The starting design is a nanobody against an Fe-S oxidoreductase from Leucobacter ruminantium.

Target sequence: MQLGSRWAAGAEPHRAVPPQLHRLIAEQEAAHPDAASWTLTWLEGRPRCALDDLVIVTLDGAGLAIVESESESSEDDWLD

Starting nanobody: EVQLVESGGGLVQAGGSLRLSCVASGIIVSLYRMAWYRQPPGNERDWVATIWGDLEVYADSVKGRFTVSRDNAKNTLYLQMNSLEPEDTATYYCWDALNKIWGQGTLVTVSS

The two are predicted to dock like this:
Amino acid sequence: MQLGSRWAAGAEPHRAVPPQLHRLIAEQEAAHPDAASWTLTWLEGRPRCALDDLVIVTLDGAGLAIVESESESSEDDWLD
Amino acid sequence: EVQLVESGGGLVQAGGSLRLSCVASGIIVSLYRMAWYRQPPGNERDWVATIWGDLEVYADSVKGRFTVSRDNAKNTLYLQMNSLEPEDTATYYCWDALNKIWGQGTLVTVSS
């Protein structure tokens, strides 16, 4: 896992964050209004934007933006 | 000091329209992720819409009926609400995602 960049929730994302993640970033900030920060890391060449320890906004193998849960099974990937 | 002041709420009949305003001071609304939330009587605060640059995101319950926008010259966020239903009755709040600041709210009552 590469070292990443951090920015406050609601602040302009780090410039390396792909723009196609912005819609889900906005949605997750709205769903978690008390969350404090995002962290960008890279896993197998894919960006992963973690909101605190709650959720990860990332790209799937087809390049589509998806949300993953940090603390739960893959079923949480289906929740809003 | 960041302050957000909502206005434009009132009583409207079902099917009607209202435009809410949120005047900001201490921030420039075009540079921040700004959102509208609403709190129905006796319920928790629910997200309505977010604006971020050219990006507008809406809750499913208001999609197609509500539009978020801003006027940068007036440093004001708007929520245009059309085809209002009684279920839209709530106190509406604007929110600054970065500073975690809420406005005081403006009451919208939709009667049948």
């Amino acid at each position: 896992m590469q070292l990443g960049s951090r920015w406050a929730a609601g602040a302009e994302p780090h410039r390396a964050v792909p723009p196609q993640l912005h819609r889900l970033i906005a949605e997750q900030e709205a769903a978690h209004p008390d969350a404090a920060s995002w962290t960008l890391t890279w896993l197998e060449g894919r960006p992963r934007c973690a909101l605190d320890d709650l959720v990860i906004v990332t790209l799937d193998g087809a390049g589509l933006a998806i949300v993953e849960s940090e603390s739960e099974s893959s079923e949480d990937d289906w929740l809003d | 000091e960041v302050q957000l002041v909502e206005s434009g709420g009132g009583l409207v009949q079902a099917g009607g329209s209202l435009r809410l305003s949120c005047v900001a001071s201490g921030i420039i609304v075009s540079l921040y992720r700004m959102a509208w939330y609403r709190q129905p009587p006796g319920n928790e605060r629910d997200w309505v819409a977010t604006i971020w640059g050219d990006l507008e995101v809406y809750a499913d319950s208001v999609k197609g009926r509500f539009t978020v926008s801003r006027d940068n010259a007036k440093n004001t966020l708007y929520l245009q609400m059309n085809s209002l239903e009684p279920e839209d009755t709530a106190t509406y709040y604007c929110w600054d995602a970065l500073n975690k600041i809420w406005g005081q709210g403006t009451l919208v009552t939709v009667s049948s």

Numbering is sequential along each chain and follows no antibody scheme. All structures and binding outcomes here are computed, with no experiment behind them.

The nanobody sits across a target helix (H22 to A31) and the loops on either side. Its R33 forms a salt bridge with target E29 and hydrogen bonds to the backbone of target A11. Framework Y37 and W47 meet the helix at A30, while W52, L55 and V57 of CDR2 cover its earlier turns. In CDR3, L98 rests on target G10 and A11, and W95 and K100 reach target P33 and A35, respectively.

## R33T/W95V

The R33T/W95V variant is predicted to bind less favorably than the starting design, our initial reference. T33 hydrogen bonds to the backbone of target G10 and E12 but gives up the E29 salt bridge, and V95 no longer reaches target P33. Binder Y37 also loses its hydrogen bond. Either smaller side chain could be responsible.

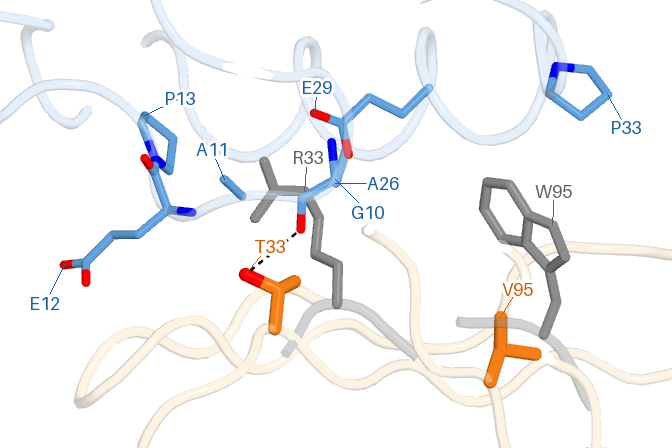
R33T/W95V near target G10, E12, E29 and P33, with old side chains gray, new ones orange and target residues blue. The close-ups each come from a single predicted structure, whose polar contacts are dashed; the text counts only contacts that most of the models share.

## R33H/W52K

Carrying R33H/W52K, the binder is predicted to outperform the reference by a wide margin. W52 lay against target P13, H22, I25 and A26; K52 instead takes over the E29 salt bridge and A11 backbone bond that R33 made. H33 fits against target G10 and E29 and bonds to the G10 backbone. Lysine may serve the acidic E29 better from this position, though the changes are not separated. This variant becomes the reference.

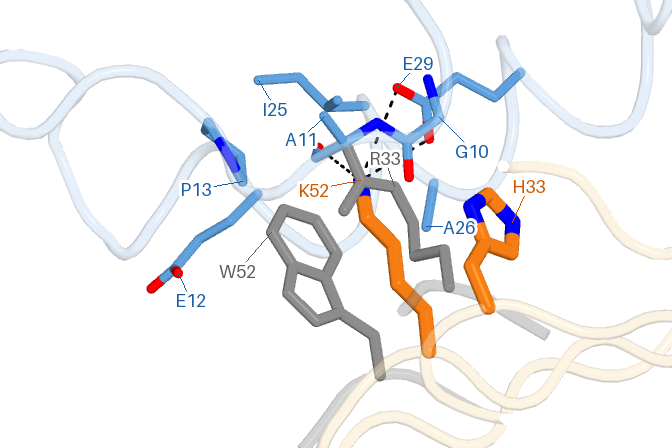
R33H/W52K with target G10, A11, P13, A26 and E29.

## L55F/L98M

Following L55F/L98M, the modelled complex shows impaired binding. F55 adds target A26 to the leucine's contacts with H22 and R23, and M98 touches target A11 as L98 did. These contacts do not explain the decline.

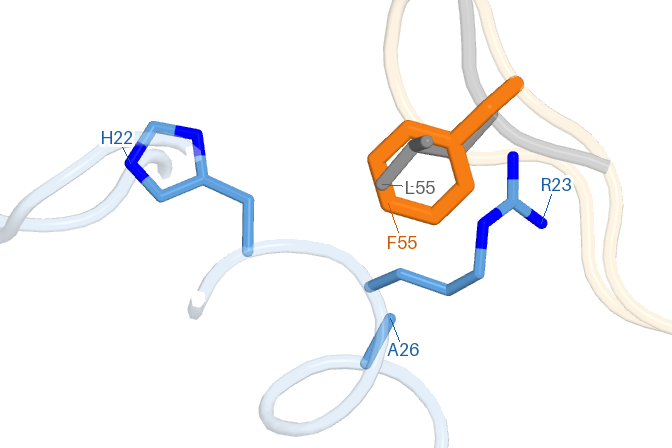
L55F beside target H22, R23 and A26.

## T50I

With T50I, affinity for the target is expected to increase. T50 in CDR2 only grazed target A30, whereas I50 settles on both A26 and A30, and binder W47 gains contact with target E27. These alanines form a small nonpolar patch on the helix, which probably suits isoleucine better than threonine and its hydroxyl. The change is carried forward.

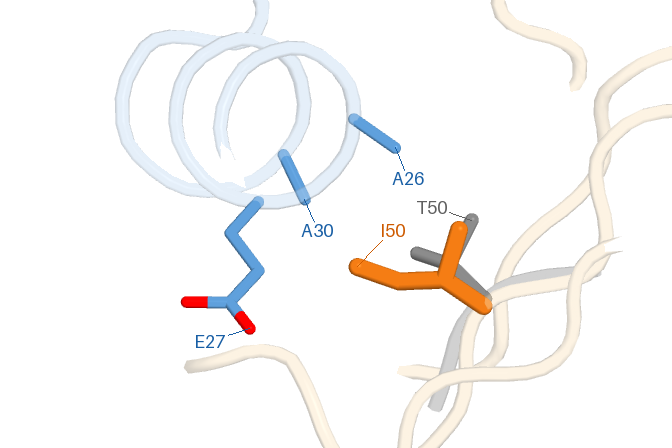
T50I with target A26, E27 and A30.

## M34L

In the modelled complex, the M34L variant binds less favorably than the reference. Neither side chain at this CDR1 position holds a contact with the target. Binder W95 gains target E29, while binder Y32 loses its contact with target E12. Position 34 usually points into the nanobody core, so the effect may be indirect.

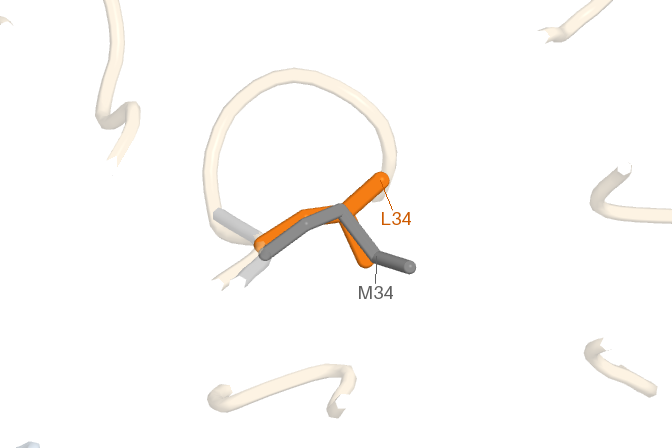
M34L, with no target residue close enough to draw.

## L31K

A binder carrying L31K is predicted to underperform the reference. Position 31 in CDR1 has no lasting target contact before or after, but the interface shifts. Binder H33 trades its backbone bond to target G10 for a bond to E29, and binder Y32 and L98 let go of target E12 and A11. A looser hold on this target loop may be the cost.

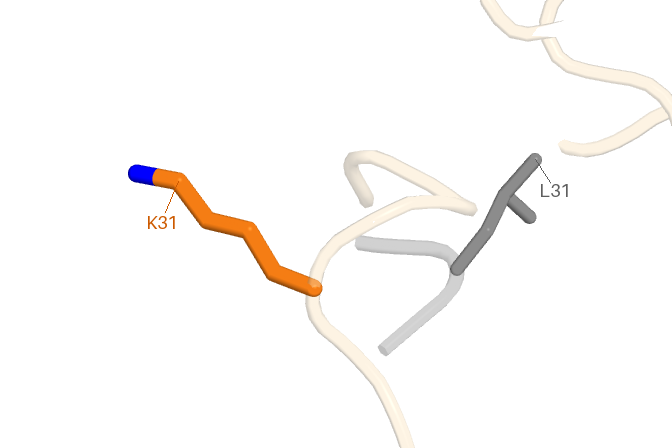
L31K, with the old binder laid onto the new pose and no target residue near enough to draw.

## L31K/E56I

After L31K/E56I, the complex shows weaker computed binding. Neither position engages the target steadily. As with L31K alone, H33 turns from target G10 toward the helix and Y32 loses target E12, so adding E56I in CDR2 does not rescue the design.

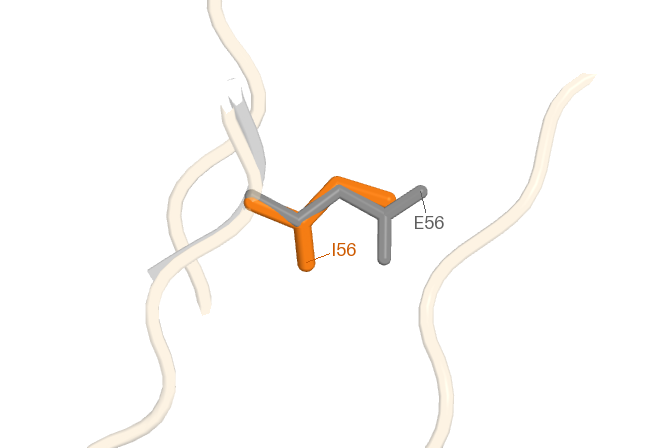
E56I, with no target residue within drawing range.

## I28T

With I28T, predicted affinity stays about where it is. This CDR1 position makes no stable target contact with either side chain, which fits its tolerance of a more polar residue. The reference keeps I28.

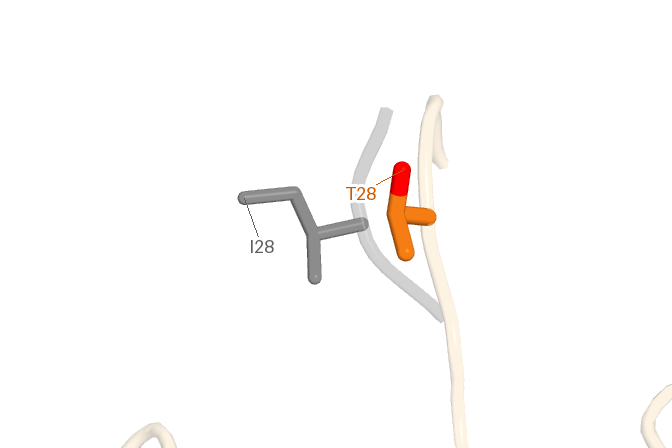
I28T, with no target residue close enough to show.

## L31K/H33M

The L31K/H33M variant is computed to bind about as favorably as the reference. K31 only brushes the target's G10 to E12 loop. M33 keeps the histidine's contacts with target G10 and E29, adds A30, and bonds to G10 backbone to backbone. Since L31K alone is unfavorable, methionine appears to compensate for it. The reference is unchanged.

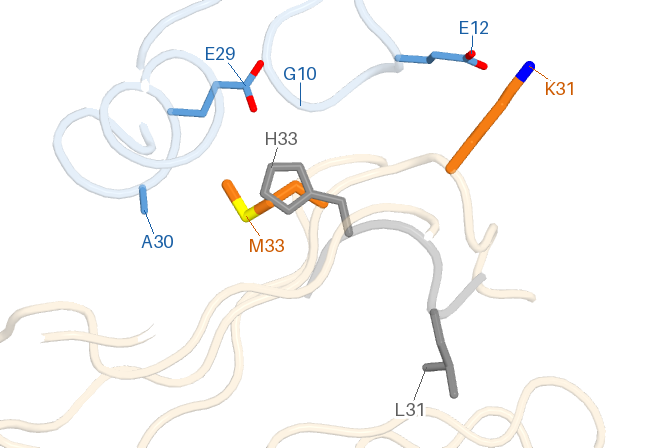
L31K/H33M with target G10, E12, E29 and A30.

## I50L

The binder carrying I50L is expected to fall short of the reference. L50 keeps target A26 but loses A30, and binder H33 leaves target G10 and hydrogen bonds to E29. Leucine matches isoleucine in size and is similarly nonpolar, so the position of the branch probably matters for covering the alanine patch.

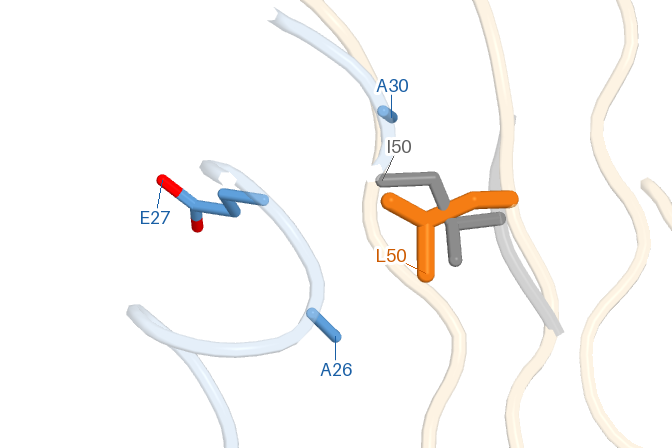
I50L beside target A26, E27 and A30.

## L98S/K100R

Following L98S/K100R in CDR3, modelled binding is impaired. R100 extends the lysine's backbone hydrogen bonding from target A35 to P33 and D34 as well. S98, however, gives up the leucine's contacts with target G10 and A11, and Y32 loses target E12. Losing nonpolar cover on that loop may outweigh the new bonds.

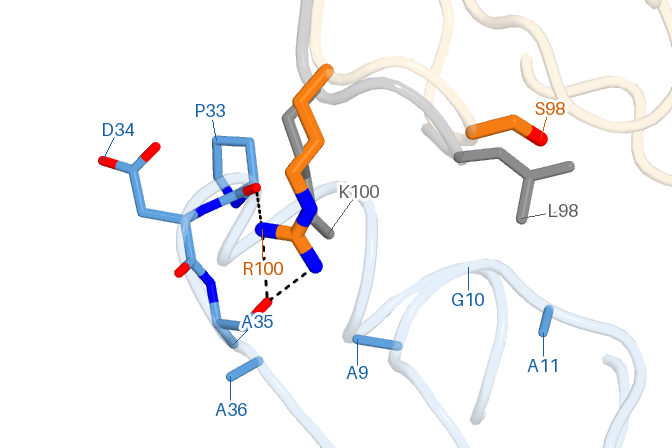
L98S/K100R with target G10, A11, P33, D34 and A35.

## I50H

With I50H, affinity is expected to drop sharply. H50 still touches target A26 and A30, but binder H33 no longer lies against target G10, and W47 loses target E27. A polar ring is probably a poor partner for alanine methyl groups, which offer it no hydrogen bonds.

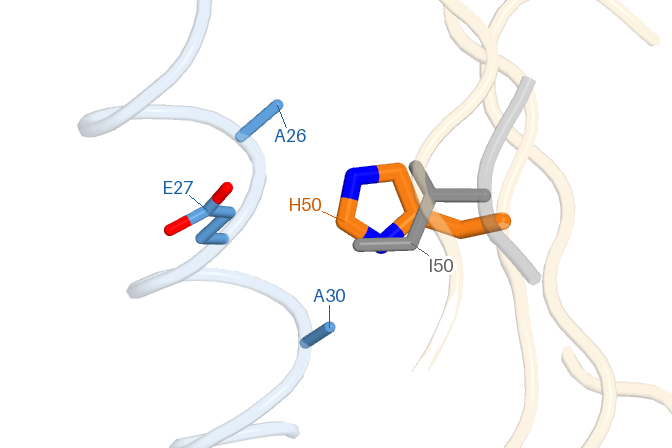
I50H with target A26, E27 and A30.

## K52N/L55M

The K52N/L55M variant is predicted to bind the target less favorably than the reference does. The shorter, neutral N52 touches target A26 but loses the E29 salt bridge and A11 backbone bond. M55 keeps target R23 and adds H22. The missing lysine is the likelier cause, although it is not tested alone.

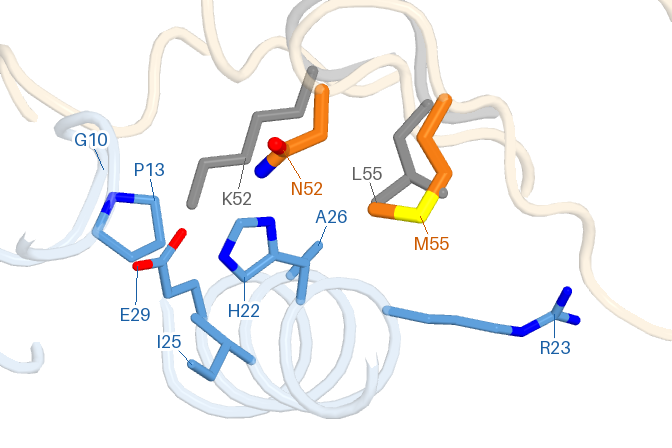
K52N/L55M among target H22, R23, A26 and E29.

## Y32F

Carrying Y32F, the binder roughly matches the reference in predicted binding. F32 in CDR1 leans on target E12 as the tyrosine did, suggesting that the hydroxyl contributes little. The reference keeps Y32.

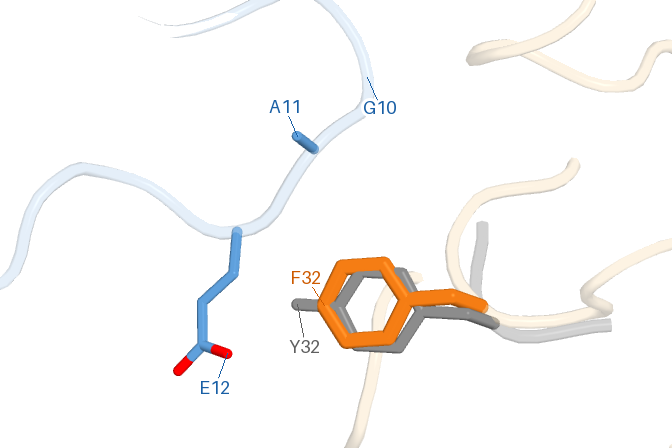
Y32F beside target G10, A11 and E12.

## H33M/E56I

Following H33M/E56I, the modelled complex shows improved binding. M33 loses the histidine's backbone bond to target G10 but lies across G10, A26 and E29, and I56 makes no steady contact. Binder Y32, I50 and K52 pick up target A11, E27 and G10, respectively.

Flexible, nonpolar methionine may fill the space between loop and helix better. This agrees with H33M offsetting L31K where E56I does not, although a contribution from I56 remains possible. Both changes enter the reference.

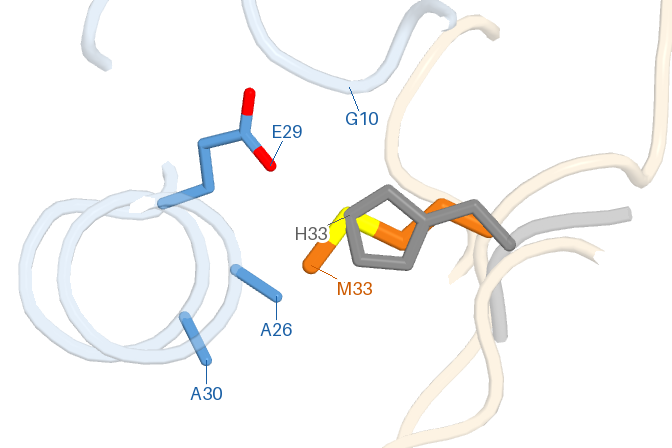
H33M with target G10, A26, E29 and A30.

## I50Y

With I50Y, predicted affinity falls steeply. Y50 meets target A26, E27 and A30 just as I50 does, but binder M33, Y37 and L98 lose their packing against target A26, A30 and A11, respectively. The large ring may prop the surfaces apart.

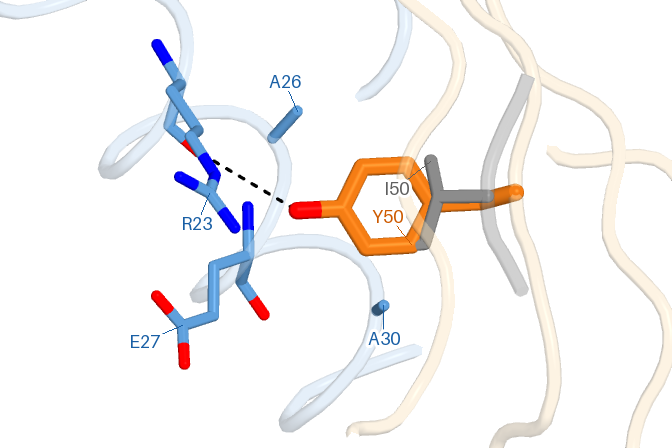
I50Y near target R23, A26, E27 and A30.

## K52Y/L98W

The K52Y/L98W variant is predicted to bind far less favorably than the reference. Y52 lies along target A11 to P13 and bonds to the loop backbone, but the E29 salt bridge is gone. W98 swaps target G10 for A8, and Y32 loses target A11 and E12. Both lost charge and added bulk may contribute.

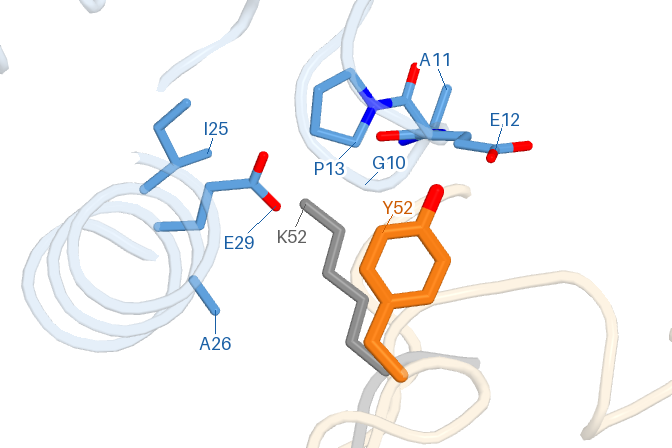
K52Y with target A11, E12, P13 and E29.

## The resulting design

The best design is the H33M/E56I variant, which differs from the start by R33M/T50I/W52K/E56I. It is predicted to bind far better than the start, with a confidently modelled interface.

Final sequence: EVQLVESGGGLVQAGGSLRLSCVASGIIVSLYMMAWYRQPPGNERDWVAIIKGDLIVYADSVKGRFTVSRDNAKNTLYLQMNSLEPEDTATYYCWDALNKIWGQGTLVTVSS

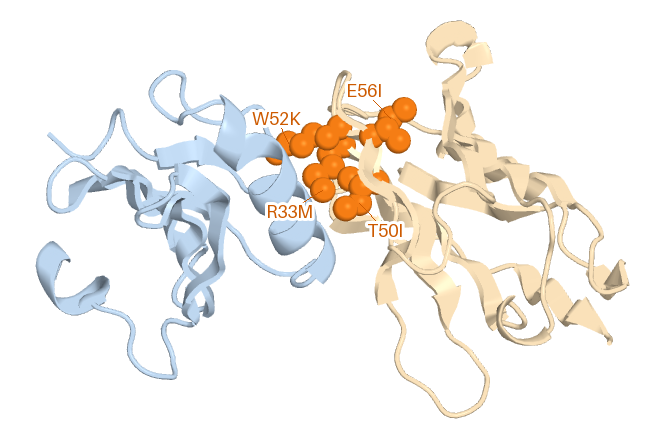
The whole final complex, with the target pale blue, the binder pale orange and side chains that differ from the start as orange spheres.

## What this target wants

The predictions favor a binder that spans the target's G10 to E12 loop and the helix face formed by A26, E29 and A30, chiefly through binder positions 33, 50 and 52. Position 50 does best with isoleucine on the alanine patch: threonine and leucine fare worse, and histidine and tyrosine far worse. Position 52 favors lysine, which links target E29 to the A11 backbone, and position 33 appears to favor methionine beside it, though both inferences come from paired changes.

Around this core, the predictions support an aromatic ring at binder position 32 and keeping L98 on the loop, Y37 and W47 on the helix, and W95 and K100 near target P33. They argue against rings at position 50, giving up the E29 salt bridge, and the binder changes L31K and M34L, which lower predicted binding without steadily touching the target.